# Mutating a minibinder against the UPF0225 protein E1261_15565

A loop tryptophan is the most distinctive residue of this site on the bacterial UPF0225 protein E1261_15565. Together with a phenylalanine and several prolines, it offers a binder a surface rich in rings.

Target sequence: MLSARCPCGLPATYADCCGALHDGRRTASTAEQLMRSRYSAFVVGDTAYLLRTWHSTTRPPLLELSPNIRWTGLEILATTDGTAFHTEGTVSFRATYRGGSQQENSHFTREHGEWTYVAPAS

Starting minibinder, 67 residues: QSALEELAERLSKYVKGILARFLERKGREALEKNPDATAEEIARYMIENDPGAQPHASYLRLAFGIQ

Folding the sequences together gives this model.
């Protein structure tokens, strides 16, 4: 039996992929990596990770995830900037769930050197 | 006042700019799925069933007094 694949869709186990970011062994090097790790955090219910990777100006005071959402996949559609050498970037993605899909172009910036999620881009 | 106008008005106390327009667009999508919904029913639907709105649910909860 193969080990459980990371929910983000990369060919690695959760433990060796997004799990390493969730438990603090690594931090995201790119906006795409952060976006993938946040998707996986929604899948596994890691609200603490979601909150600590949220830009301080847009972070909600409380986050409760709905049990009605059953995630089924993630596809990265496009990126602008967001490399290890940038301080801003966007990631456009499609996340699928039972009964639907959510598409967003998300804006990311560095805050104190770390990538953070800001909000949906225009 | 329509349900979408009430949603926008209540949200305006807590969110502005691009995020407010994003949530209003999600509200329109919810109304299309349930044309008879009230503004509060739209907000509850978004909190429970719209993954794009869910990260911002605290603003919807504040706007409508939802626990």
């Amino acid at each position: 039996m193969l080990s459980a694949r990371c929910p983000c869709g990369l060919p690695a186990t959760y433990a060796d992929c997004c799990g390493a970011l969730h438990d603090g062994r690594r931090t995201a090097s790119t906006a795409e990596q952060l976006m993938r790790s946040r998707y996986s955090a929604f899948v596994v219910g890691d609200t603490a990770y979601l909150l600590r990777t949220w830009h301080s100006t847009t972070r909600p005071p409380l986050l409760e995830l709905s049990p009605n959402i059953r995630w089924t996949g993630l596809e990265i559609l496009a990126t602008t900037d967001g490399t290890a050498f940038h301080t801003e970037g966007t990631v456009s993605f499609r996340a699928t769930y039972r009964g639907g899909s959510q598409q967003e172009n998300s804006h990311f910036t560095r805050e104190h050197g770390e990538w953070t999620y800001v909000a949906p881009a225009s | 006042q329509s349900a979408l106008e009430e949603l926008a008005e209540r949200l305006s106390k807590y969110v502005k700019g691009i995020l407010a327009r994003f949530l209003e667009r999600k509200g329109r999508e919810a109304l299309e799925k349930n044309p008879d919904a009230t503004a509060e029913e739209i907000a509850r639907y978004m909190i429970e069933n719209d993954p794009g709105a869910q990260p911002h649910a605290s603003y919807l909860r504040l706007a409508f007094g939802i626990q």

All structures and outcomes here were computed, and none was measured in an assay.

At the start, binder helix 2 laid I18, L19 and F22 against the target's C-terminal P120 and A121. A binder loop added P51, Q54 and P55, the last sitting on target F42 and W54, while helix 4 met target P61 and E64. Each round began from the best design so far, called the template.

## Round 1: E48R

The predicted outcome of E48R was no real change in binding. This helix 3 position hydrogen-bonded to target S66 and N68 through its backbone, and arginine kept those bonds, which probably explains why reversing the charge mattered so little. The template stayed.

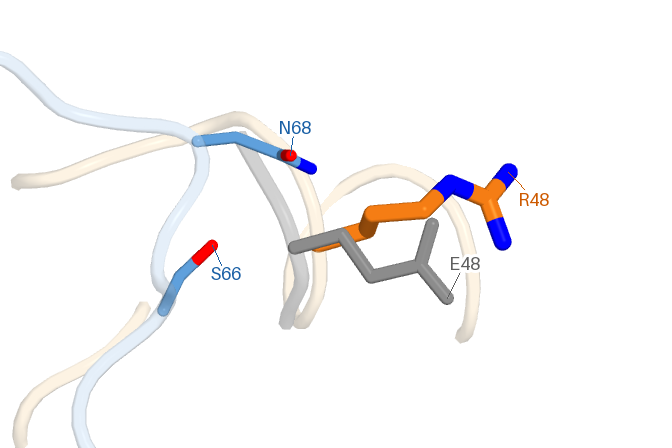
E48R near target S66 and N68, with the old side chain gray, the new one orange and target residues blue. Here and below, any dashes link polar atoms that lie close in one sampled model; the description keeps to bonds found in a majority of the models.

## Round 2: E48L

The E48L variant showed essentially unchanged predicted binding and was not kept. Leucine retained the backbone bond to target S66 but lost the one to N68, and binder Q54 lost its bond to the target S66 backbone. Those bonds apparently contributed little.

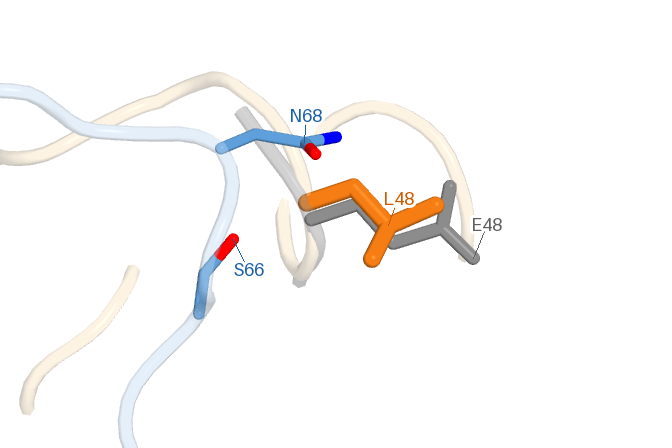
E48L beside target S66 and N68.

## Round 3: A8L/I18L

The A8L/I18L variant was predicted to engage the target far more strongly than the template did, and replaced it. Binder position 8, in helix 1, had no lasting target contact before or after. In helix 2, L18 kept isoleucine's contact with target A121 and added H107, perhaps because leucine branches farther from the backbone.

Binder S58 and Y59 gained hydrogen bonds to the target backbone at L62 and R59, respectively, and Y59 settled against target P60. Binder E48 and Q54 lost their hydrogen bonds. Neither mutation can take the credit alone.

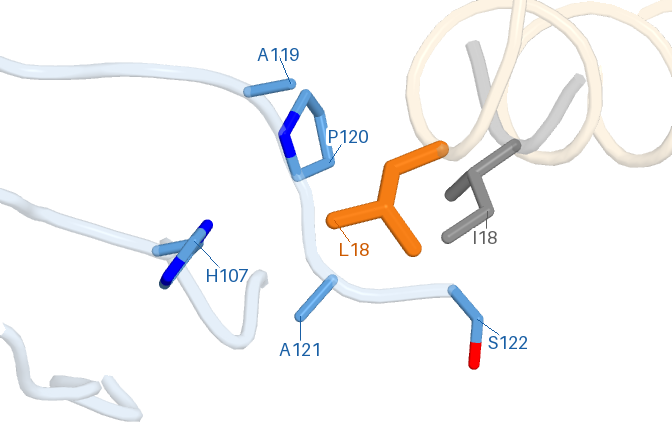
I18L with target H107 and A119 through S122.

## Round 4: L19V/R25M

Predicted affinity after L19V/R25M stood below that of the template, so both were dropped. Binder L19 had grazed target A119 and P120, while the shorter valine reached only A119. Methionine lost arginine's light touch on target S122. Binder Y59 also lost its bond to target R59, though binder Q54 regained its bond to target S66. A looser fit along helix 2 is a plausible cause.

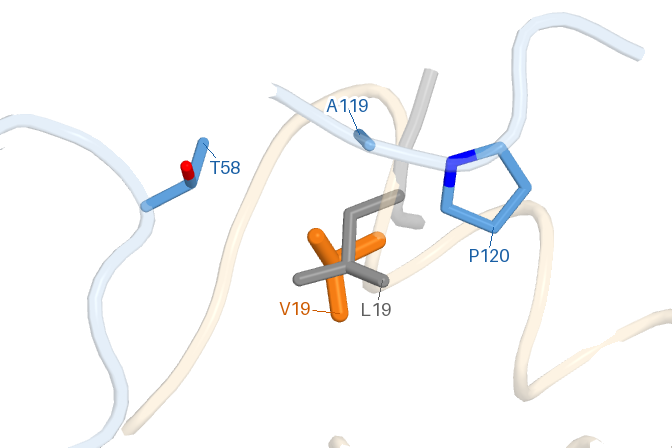
L19V with target T58, A119 and P120.

## Round 5: L18F

The computed outcome of L18F was a loss of binding, and leucine stayed. Phenylalanine still rested on target A121 but no longer on H107. A larger, rigid ring seemingly fitted this spot less well than a branched aliphatic chain.

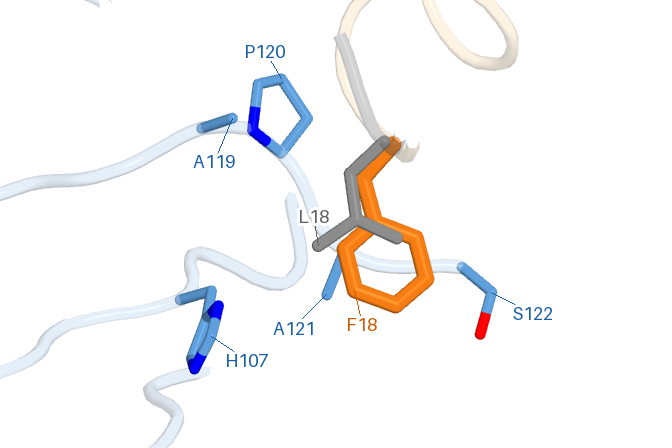
L18F near target H107 and A121.

## Round 6: P51Y/P55V

The P51Y/P55V variant showed greatly reduced predicted binding and was discarded. In the template's loop, P51 lay against target I69, W71 and Y97, and P55 against target F42 and W54. The variant could not be placed reliably, so its contacts are unknown. Prolines stack well on aromatic rings and restrict a loop's shape, and either role may have been lost.

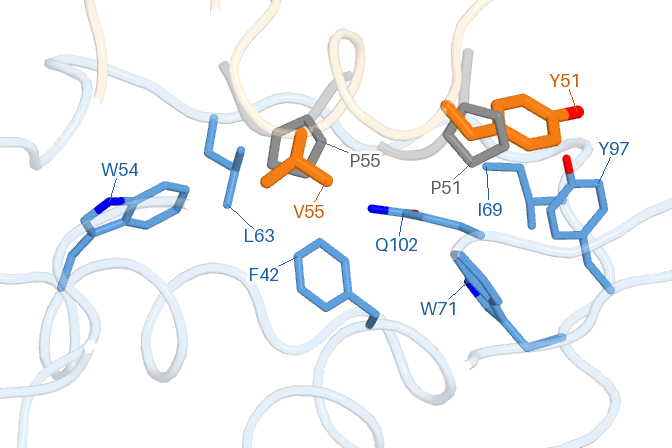
P51Y/P55V among target F42, W54, I69, W71 and Y97.

## Round 7: R25T/P51M

The R25T/P51M variant was predicted to engage the target far less strongly than the template, which was retained. No dependable binding geometry emerged. Binder R25 had only brushed target S122, whereas P51 had nestled against target I69, W71 and Y97. That makes the flexible methionine the likelier culprit, though it was not tested alone.

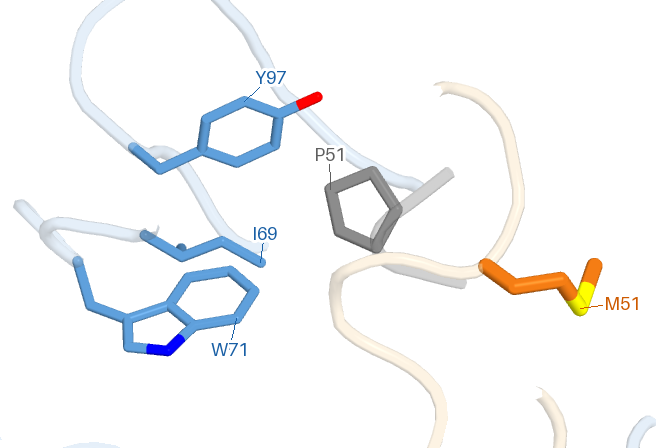
P51M with target I69, W71 and Y97.

## Round 8: Y59F

Modelled affinity after Y59F stood above that of the template, and the mutation was carried forward. In binder helix 4, tyrosine had hydrogen-bonded to the backbone of target T58 and R59 while leaning on P60 and P61. Phenylalanine gave up those bonds and lay against target T58, P60 and P61. This proline-rich patch appears to value the aromatic face, and the hydroxyl's bonds may not have repaid the cost of shedding water.

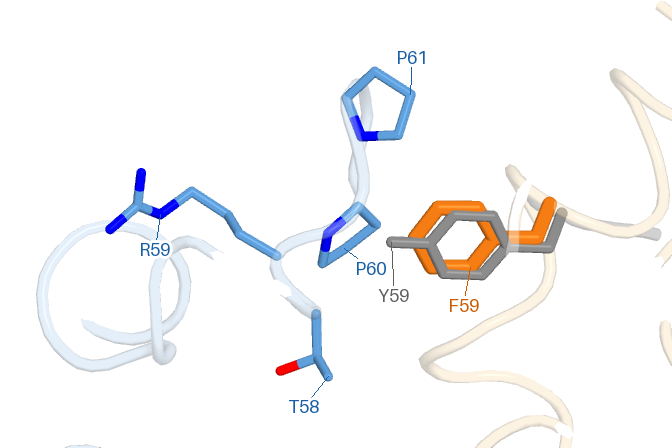
Y59F against target T58, R59, P60 and P61.

## Round 9: F59L

The predicted outcome of F59L was a large loss of binding, so phenylalanine stayed. Its ring had covered target T58, P60 and P61, and with leucine the binder found no trustworthy placement. Hydrophobicity alone seemed insufficient without a flat surface to lay on the prolines.

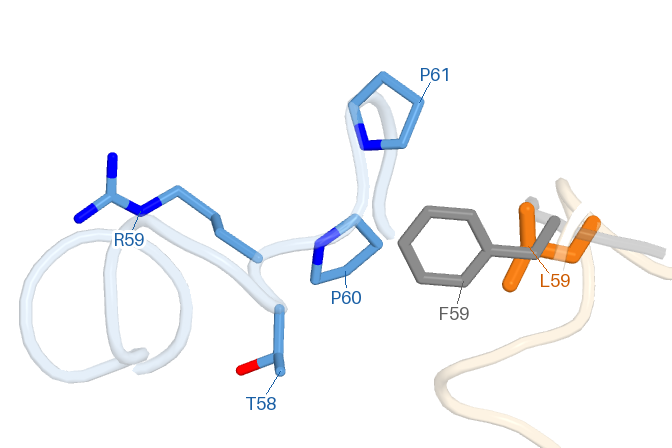
F59L beside target T58 through P61.

## Round 10: R21E/Q54H

The R21E/Q54H variant showed sharply reduced computed binding and was set aside. Binder R21, in helix 2, had skimmed target S122, and Q54 had bonded to the target E64 backbone while touching S66. Neither replacement held a steady contact, and the binder shifted on the target. Histidine may not reproduce the reach of glutamine's amide, but the charge reversal could also have contributed.

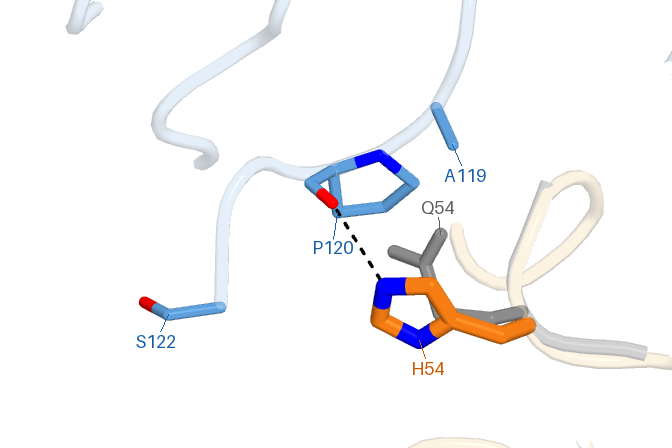
Q54H with target A119, P120 and S122, the old binder overlaid on the new pose.

## Round 11: L19I/Q54E

The L19I/Q54E variant was modelled as engaging the target much more weakly than the template, and was not adopted. Binder L19 had been resting on target T58, but the variant's contacts were too uncertain to read. Glutamate cannot donate a hydrogen bond as glutamine can, which might have broken the link to the target E64 backbone. Isoleucine's share is unknown.

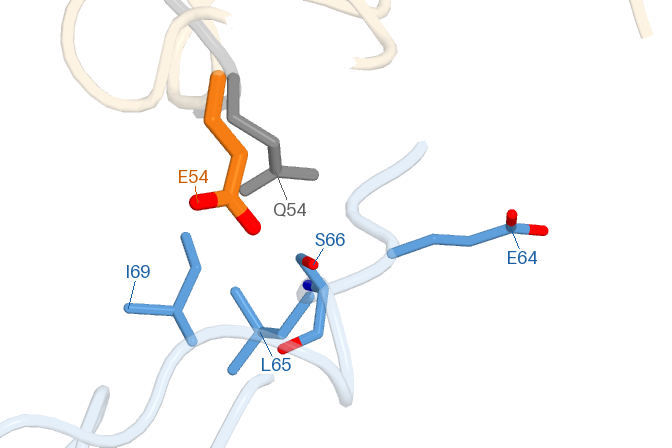
Q54E with target E64, L65, S66 and I69, the variant overlaid on the earlier design's pose.

## Round 12: G52V/F59L

Predicted affinity after G52V/F59L fell far below that of the template, which stayed. Binder loop residue G52 had lightly touched target Q102, and F59 had covered target T58, P60 and P61. The variant had no reliable pose. Since F59L did similar damage alone, this says little about valine.

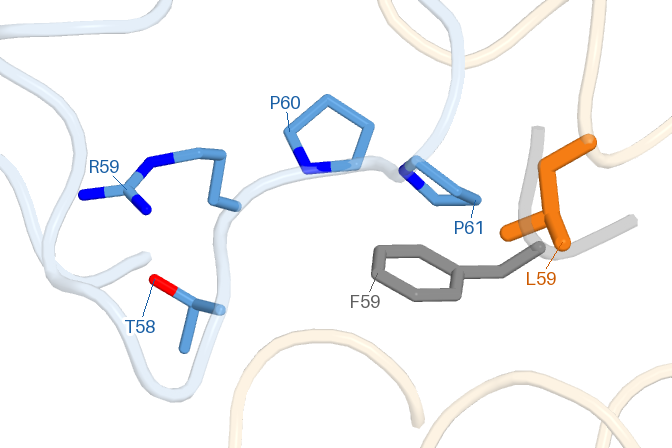
F59L near target T58, R59, P60 and P61.

## Round 13: L23F/A37Y

The predicted outcome of L23F/A37Y was a gain in binding, and this became the template. Neither binder position, 23 in helix 2 or 37 in a loop, steadily touched the target before or after. Elsewhere, binder R25 gained a hydrogen bond to the target S122 backbone, and binder S58 packed against target L62. The effect was presumably indirect, and the contacts do not show how it arose.

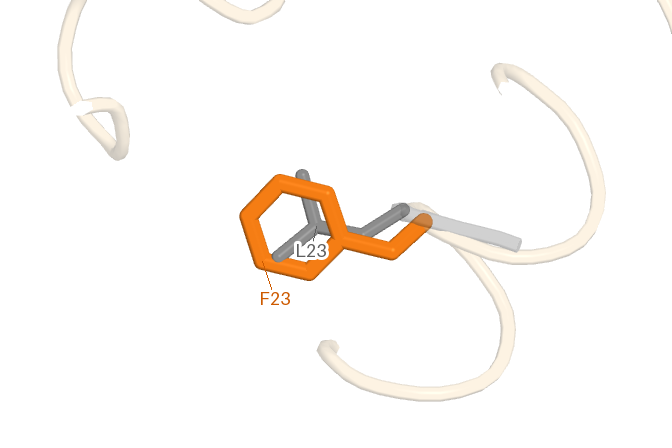
L23F, with no target residue close enough to be drawn.

## Round 14: L19K/R25Q

The L19K/R25Q variant showed much weaker predicted binding and was dropped. Binder L19 had sat on target A119 and R25 had bonded to target S122, but no credible complex emerged after the change. A charge on a nonpolar patch could explain this, possibly compounded by glutamine's shorter reach.

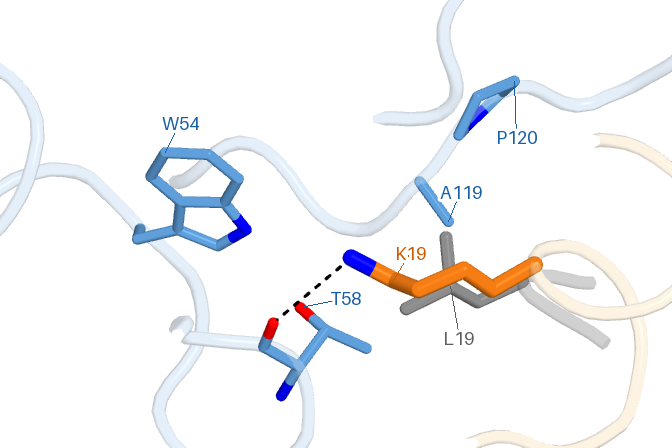
L19K with target W54, T58, A119 and P120.

## Round 15: L18T/F59W

The L18T/F59W variant was predicted to engage the target less strongly than the template and was not kept. The small, polar threonine lost leucine's packing on target H107 and only grazed A119 and P120. Tryptophan still covered target R59, P60 and P61, but not T58. Binder R25 also lost its bond to target S122. This round alone could not apportion the loss.

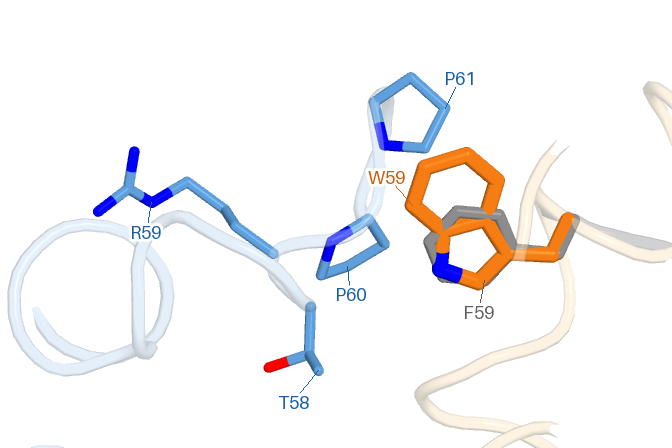
F59W beside target T58 through P61.

## Round 16: L19F/F59I

Computed affinity after L19F/F59I stood far below that of the template, which was retained. Binder L19 had contacted target A119, and F59 had spanned target T58 through P61, but the variant's placement was unreliable. Losing the ring at binder position 59 is a plausible cause, as with leucine, although extra bulk at 19 may also have hurt.

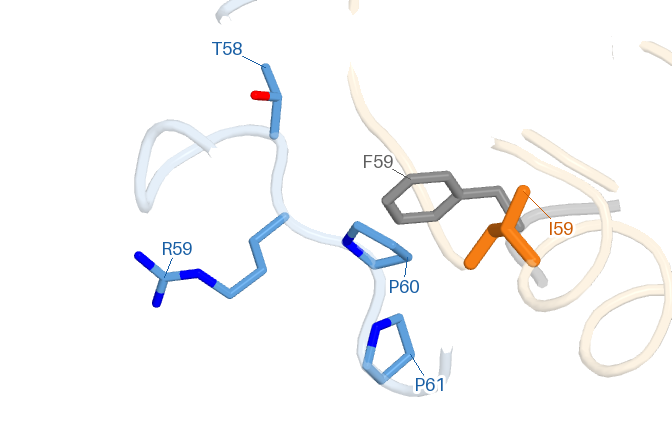
F59I with target T58 through P61.

## Round 17: F59W

The predicted outcome of F59W alone was no real change in binding, so phenylalanine stayed. Tryptophan lay on target R59, P60 and P61 and hydrogen-bonded to the T58 backbone, while binder L19 gained contact with target T58. The bond from binder R25 to target S122 vanished again, without net cost. This points to L18T as the main liability in round 15.

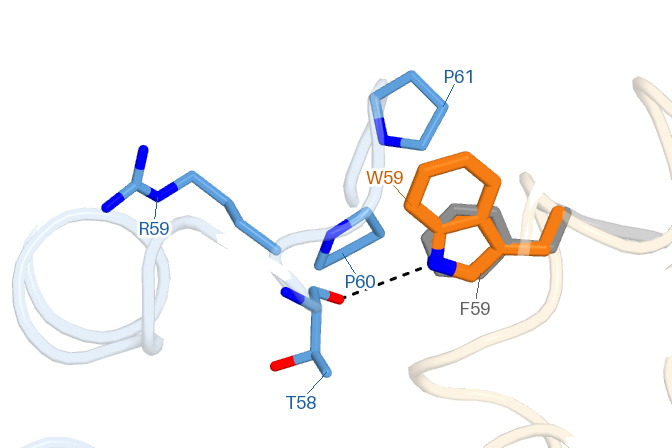
F59W against target T58, R59, P60 and P61.

## Round 18: L19F/F59Y

The L19F/F59Y variant showed greatly reduced predicted binding and was discarded. Binder F19 covered target A119 and P120, but tyrosine merely brushed target T58. Binder L18 left target H107, and binder R25 and S58 lost their hydrogen bonds to the target backbone. New contacts from binder R21, K26 and P51 to target S122, Q102 and W71, respectively, did not compensate. Tyrosine had packed well earlier, so the bulkier F19 may have disturbed the fit, adding to the cost of undoing Y59F.

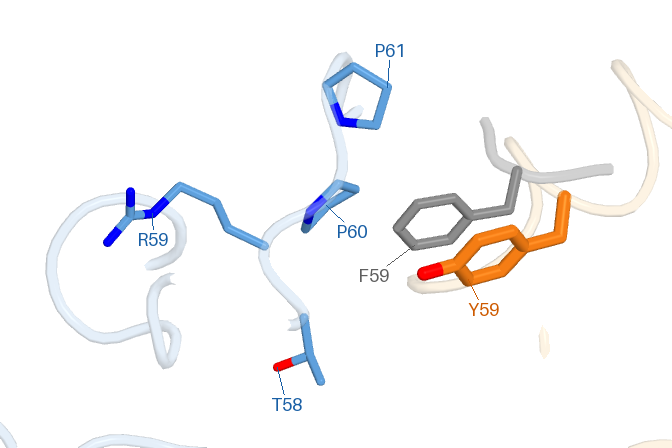
F59Y near target T58 through P61.

## The best design and what the target wants

The best design came from round 13 and carried A8L/I18L/L23F/A37Y/Y59F. Its predicted binding was far better than the starting design's, with a confidently modelled interface.

Final sequence: QSALEELLERLSKYVKGLLARFFERKGREALEKNPDYTAEEIARYMIENDPGAQPHASFLRLAFGIQ

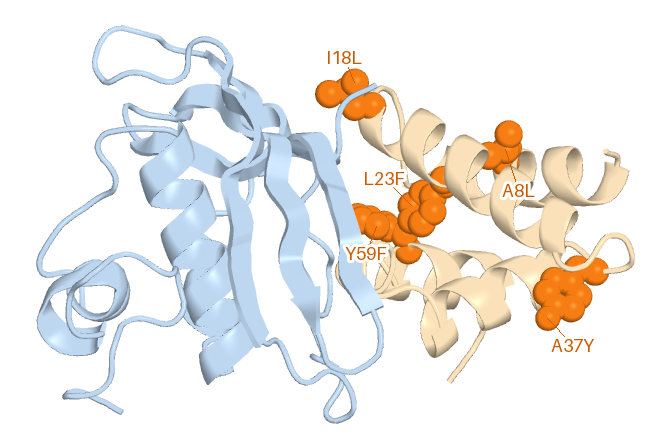
The whole final complex, with the target pale blue, the binder pale orange and side chains that differ from the start as orange spheres.

The predictions favor an aromatic ring at binder position 59, over target P60 and P61. Phenylalanine and tryptophan served about equally, and tyrosine less well. Beside it, binder S58 bonded to the target L62 backbone. On helix 2 they favor leucine at 18 against target H107, and probably at 19 against target A119, with F22 on target P120 and R25 reaching target S122. Binder L8, F23 and Y37 came with gains, but their individual roles are unresolved.

They also favor leaving the binder loop intact: P51 on target I69 and Y97, Q54 bonding to the target E64 backbone, P55 on target F42 and W54, and H56 on target Y117. Binder position 48 tolerated both replacements. The changes to avoid are aliphatic residues at binder position 59, a ring or a small polar residue at 18, and, more tentatively because they were only mutated in pairs, substitutions at 19, 51, 54 and 55.